Scientist: A phenylalanine on one of the target's helices stands out at this site, with greasy side chains around it and aspartates farther along. The target is the THUMP domain of ribosomal RNA large subunit methyltransferase K/L from Buchnera aphidicola subsp. Acyrthosiphon pisum, and the binder is a nanobody.

Target sequence: LLYKSLMWSRIASRIYLCIKIFTINNIDDLYDHVYSINWTEIFHIHNTFLVNFKGTNNFIRNSLFGALVTKDAIIDQFQNKYASRPNVNLIEPDIRIKLVLLNNNILHIMLDL

Starting nanobody: QVQLQESGGGLVQPGGSLRLSCAASGDVSRIRMVGWYRQSPGKQRELVATITDSGITDHVYSVKGRFTISRENAKNAWYLQMNSLKPEDTGVYYCHAYIRRSGESWGQGTQVTVSS

Colleague: That residue is the target's Phe65, numbering each chain sequentially, with no antibody scheme. Every structure and outcome here is computed, and none is measured. Each design is compared with the parent, the best sequence up to that point.

Scientist: What does p.Tyr98Arg do in the nanobody's CDR3?

Colleague: It brings a large predicted loss. The parent's tyrosine lies against the target's Phe65, Leu68 and Val69 and hydrogen-bonds to its Asp72. With arginine, no reliable binding pose emerges. Arginine could in principle pair with the aspartate, but it probably makes a poor cover for the hydrophobic surface beside it.

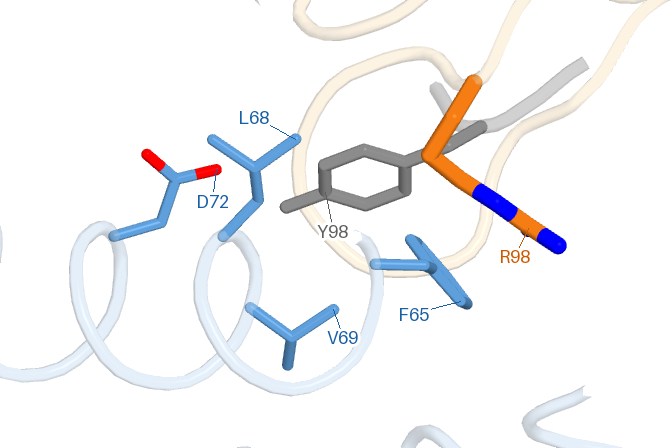
The p.Tyr98Arg substitution by target Phe65, Leu68, Val69 and Asp72, with the old side chain gray, the new one orange and target residues blue. These views use one predicted model apiece and draw its polar contacts as dashes; a bond that most other predictions lack is treated as absent in the text.

Scientist: And p.Arg101Asp, farther along that loop?

Colleague: That design is disfavored by the calculation. Arg101 forms a salt bridge with the target's Asp76, and the aspartate version cannot be placed with confidence. The likely cost is a lost attraction, perhaps with repulsion between the two acids on top.

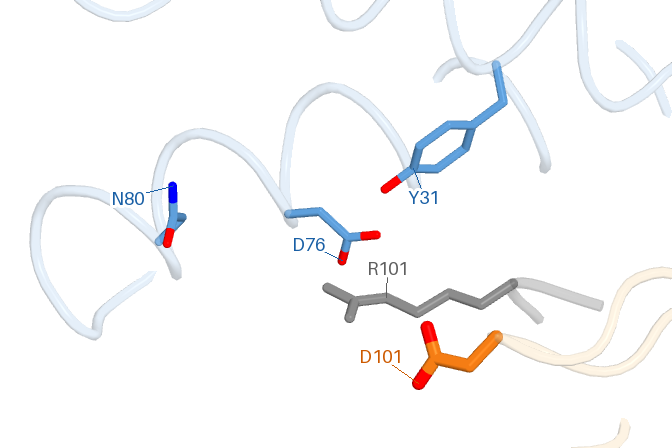
The p.Arg101Asp substitution near target Tyr31, Asp76 and Asn80.

Scientist: How does p.Arg32Gln fare in CDR1?

Colleague: It comes out far behind in the prediction. The binder's Arg32 has mixed surroundings: it makes a salt bridge to the target's Asp72 but also sits near the positive Lys71. Neutral glutamine leaves the pose uncertain, which suggests the bridge is worth more than any relief from repulsion.

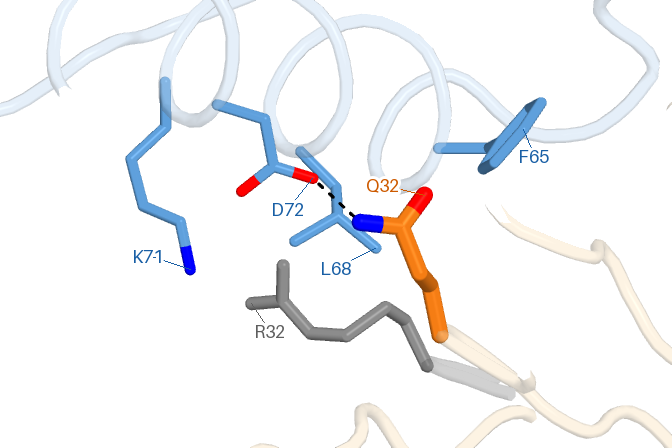
The p.Arg32Gln substitution with target Phe65, Leu68, Lys71 and Asp72.

Scientist: What about p.Tyr98Ile?

Colleague: It is predicted to weaken binding greatly, and no dependable complex results. Isoleucine is hydrophobic, but it lacks both the flat ring and the hydroxyl that reaches the target's Asp72. Greasiness alone seems insufficient here.

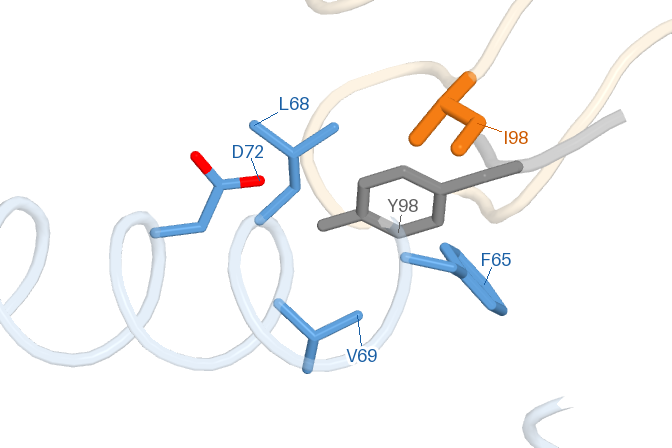
The p.Tyr98Ile substitution beside target Phe65, Leu68, Val69 and Asp72.

Scientist: Where does p.Arg100Lys, also in CDR3, leave things?

Colleague: About level in the prediction, so the parent stays. Like arginine, lysine rests against the target's Asp72 and forms a salt bridge with its Asp76. Elsewhere, the binder's Arg101 picks up contact with the target's Tyr31, its His96 loses touch with the target's Phe65, and its Arg45 is no longer close to the target's positive Arg61. Either long, basic side chain appears to serve.

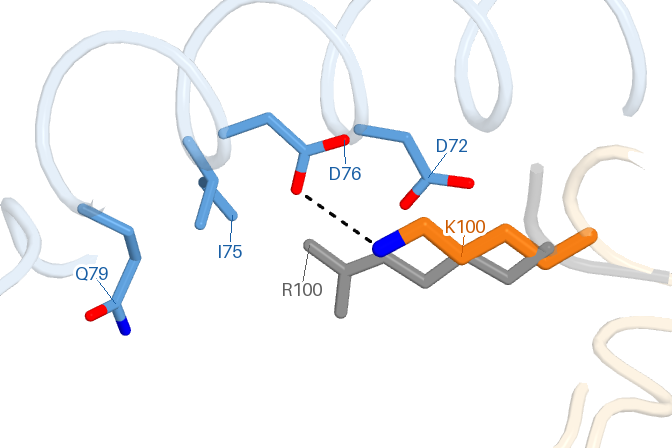
The p.Arg100Lys substitution among target Asp72, Ile75, Asp76 and Gln79.

Scientist: What happens with p.Arg101Ser?

Colleague: The result is a predicted loss. The salt bridge to the target's Asp76 disappears, and the short serine only grazes that residue and the target's Tyr31. Since a neutral replacement falls behind just as an acidic one does, the missing bridge is a plausible cause for both.

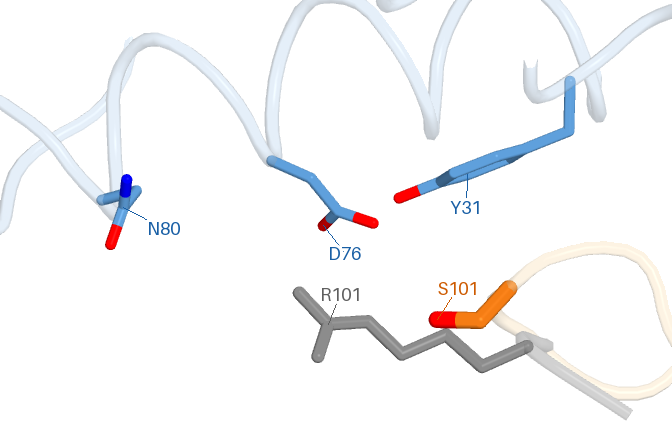
The p.Arg101Ser substitution near target Tyr31, Asp76 and Asn80.

Scientist: And p.Arg100Leu?

Colleague: Leucine comes out behind in the prediction, without a trustworthy pose. It has no polar group to take over arginine's bond to the target's Asp76, and a hydrocarbon side chain is probably an unsuitable neighbor for carboxylates.

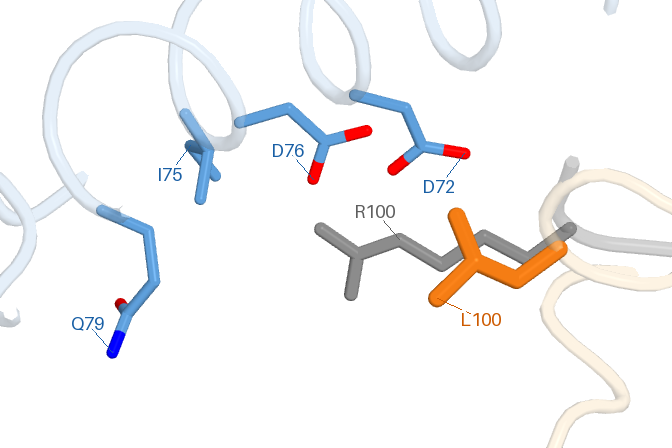
The p.Arg100Leu substitution with target Asp72, Ile75, Asp76 and Gln79.

Scientist: How about p.Arg100Gly?

Colleague: The calculation disfavors it too, and leaves the binding mode unresolved. Glycine has no side chain to lie along the target's Asp72 or reach its Asp76. It may also loosen the loop, though the leucine result suggests that losing the polar partner is enough to matter.

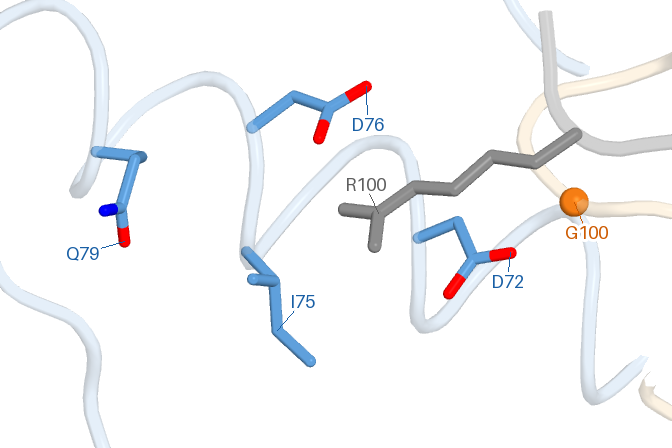
The p.Arg100Gly substitution by target Asp72, Ile75, Asp76 and Gln79.

Scientist: What is the outcome for p.Arg32Thr?

Colleague: A large predicted loss, with no convincing placement on the target. Threonine is short and uncharged, so it cannot reproduce the salt bridge to the target's Asp72. The longer glutamine fares badly as well, which points to arginine's charged tip as the feature that counts.

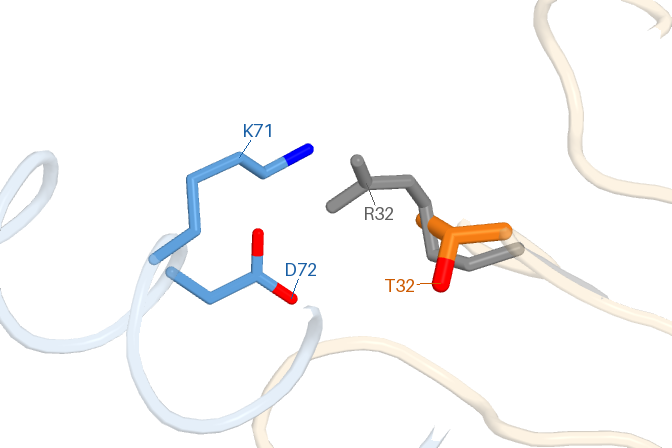
The p.Arg32Thr substitution next to target Lys71 and Asp72.

Scientist: What does p.Arg100His do?

Colleague: It is favored by the calculation and becomes the parent. Histidine keeps the contact with the target's Asp72 and replaces the salt bridge to its Asp76 with a hydrogen bond. The binder's Arg32 is also no longer close to the target's Lys71. A full positive charge therefore seems unnecessary at position 100. A compact ring may present its hydrogen-bond donor with less loss of flexibility than arginine or lysine, though the contacts do not establish that.

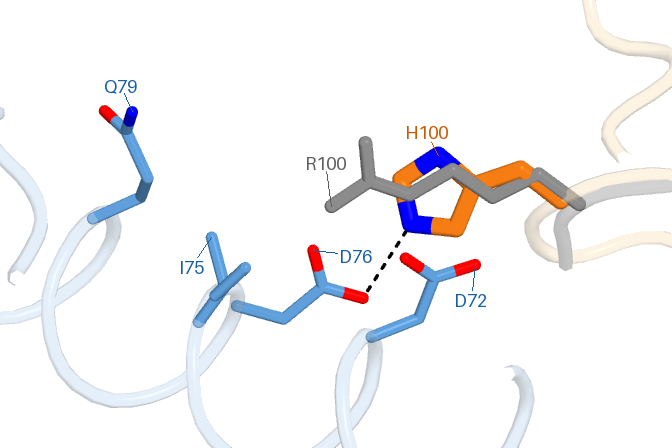
The p.Arg100His substitution among target Asp72, Ile75, Asp76 and Gln79.

Scientist: From that parent, what about p.His100Met?

Colleague: Methionine is strongly disfavored by the calculation, and the pose becomes doubtful. It has length, but cannot donate histidine's hydrogen bond to the target's Asp76. That fits the pattern here: arginine, lysine and histidine can all bond to the aspartate, whereas leucine, glycine and methionine side chains cannot.

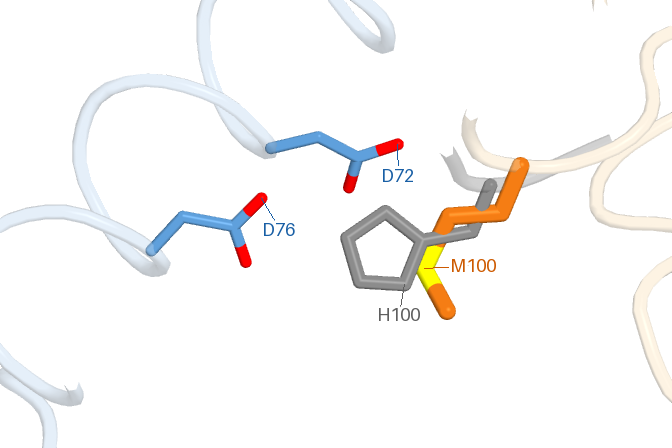
The p.His100Met substitution beside target Asp72 and Asp76.

Scientist: How does p.Thr50His, in CDR2, turn out?

Colleague: It gives a predicted gain and is carried forward alongside His100. Threonine only skims the target's Asn62, in a loop, and its helical Leu64. The larger histidine hydrogen-bonds to Asn62 and sits against Leu64, so it probably fills underused space with a ring suited to both neighbors. The binder's Arg32 is back near the target's Lys71, so that proximity evidently does not prevent a gain.

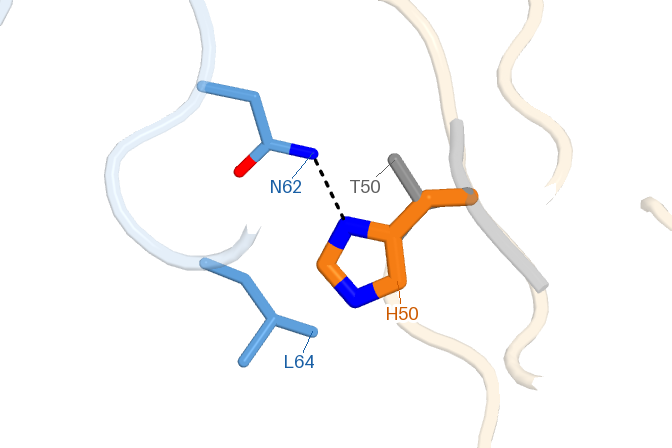
The p.Thr50His substitution by target Asn62 and Leu64.

Scientist: And p.Met33Leu in CDR1?

Colleague: Leucine is predicted to strengthen binding, and the parent now carries it with both histidines. It touches the same target residues as methionine: Leu64, Phe65 and Leu68. The contacts alone do not explain the difference. Perhaps the branched, less flexible side chain fits this hydrophobic patch more snugly.

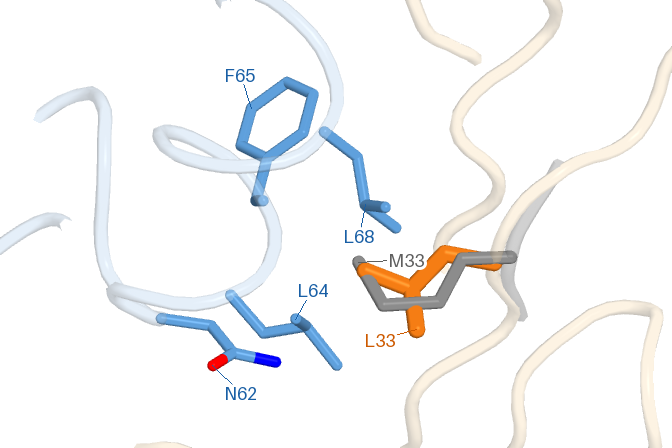
The p.Met33Leu substitution with target Asn62, Leu64, Phe65 and Leu68.

Scientist: What follows from p.Leu33Phe?

Colleague: The design falls far behind in the prediction. Where leucine nestles against the target's Leu64, Phe65 and Leu68, phenylalanine yields no credible arrangement. Methionine, leucine and phenylalanine are all hydrophobic, so shape is the likely distinction, with the rigid ring too bulky for the space.

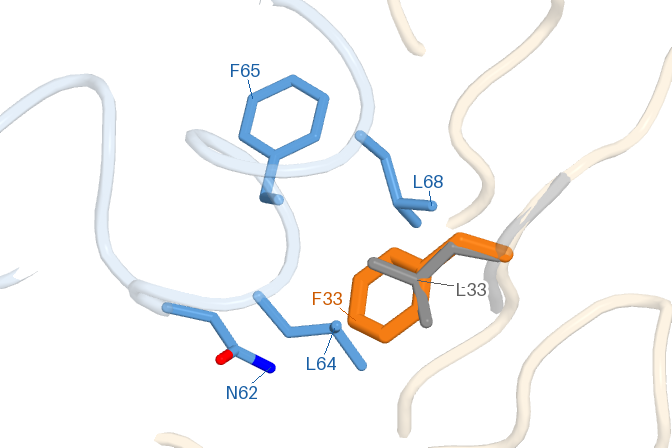
The p.Leu33Phe substitution near target Asn62, Leu64, Phe65 and Leu68.

Scientist: What about p.Tyr98Lys on this parent?

Colleague: Binding is predicted to weaken sharply. Tyrosine here lies across the target's Phe65, Leu68, Val69 and Asp72, still hydrogen-bonding to the aspartate. The lysine design finds no secure pose. As with arginine, a charge complementary to the aspartate apparently cannot make up for the ring.

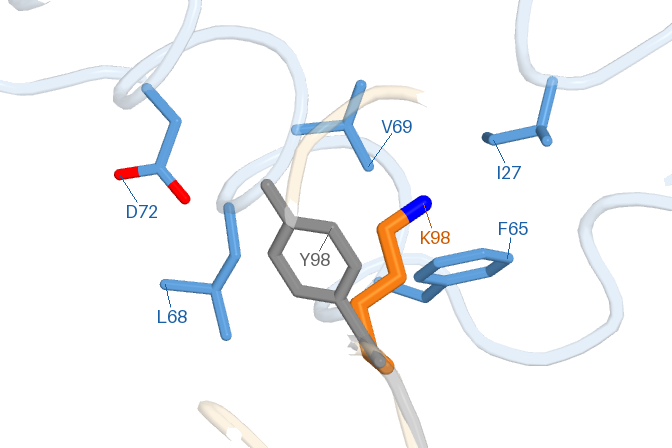
The p.Tyr98Lys variant laid onto the earlier design's pose, with target Ile27, Phe65, Leu68, Val69 and Asp72.

Scientist: And p.Tyr98Asp?

Colleague: The predicted loss is large, and the complex is again poorly defined. Aspartate gives up the ring and would bring a negative charge near both the hydrophobic patch and the target's Asp72. Basic, acidic and aliphatic replacements all fall far behind, suggesting that tyrosine's combination of a broad face and a polar tip suits this spot.

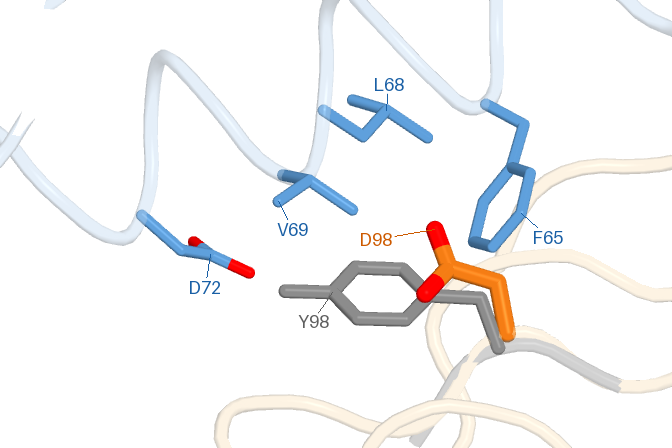
The p.Tyr98Asp variant laid onto the earlier design's pose, with target Phe65, Leu68, Val69 and Asp72.

Scientist: Which design is best overall?

Colleague: The one combining p.Met33Leu, p.Thr50His and p.Arg100His. It comes out far ahead of the starting nanobody in the prediction, and its interface is modelled with confidence.

Its sequence: QVQLQESGGGLVQPGGSLRLSCAASGDVSRIRLVGWYRQSPGKQRELVAHITDSGITDHVYSVKGRFTISRENAKNAWYLQMNSLKPEDTGVYYCHAYIHRSGESWGQGTQVTVSS

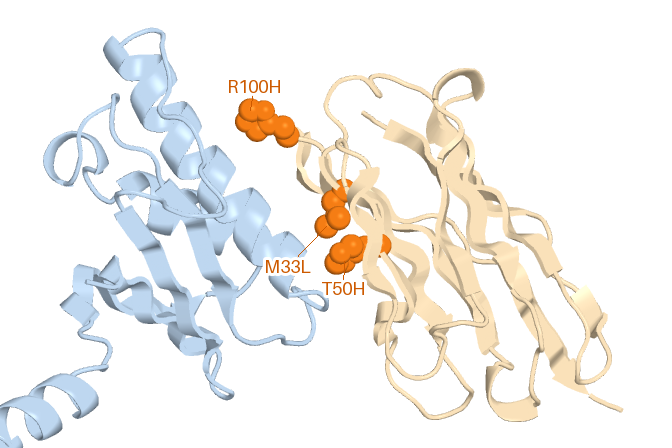
The whole final complex, with the target pale blue, the binder pale orange and side chains that differ from the start as orange spheres.

Scientist: So what does this target want from a binder?

Colleague: The predictions favor close-fitting cover for the target's hydrophobic stretch of Leu64, Phe65, Leu68 and Val69. On the binder, that means leucine at 33 and tyrosine at 98, whose hydroxyl also reaches the target's Asp72. For the acidic end of the site, they favor arginine at 32 for the target's Asp72, and arginine at 101 plus a hydrogen-bond donor at 100, preferably histidine, for its Asp76. At the other end, histidine at 50 suits the target's Asn62 and Leu64.

The modelled interface also has the binder's His96 and Glu104 against the target's Phe65, its framework Tyr37 and Arg45 against the target's Arg61, and its Leu47 against the target's Asn62. Those positions are not varied, so their preferences remain open.

What the predictions disfavor is trading Tyr98 for a charged or aliphatic residue, removing the positive charge at 32 or 101, leaving position 100 without a polar side chain, or putting a ring as bulky as phenylalanine at 33.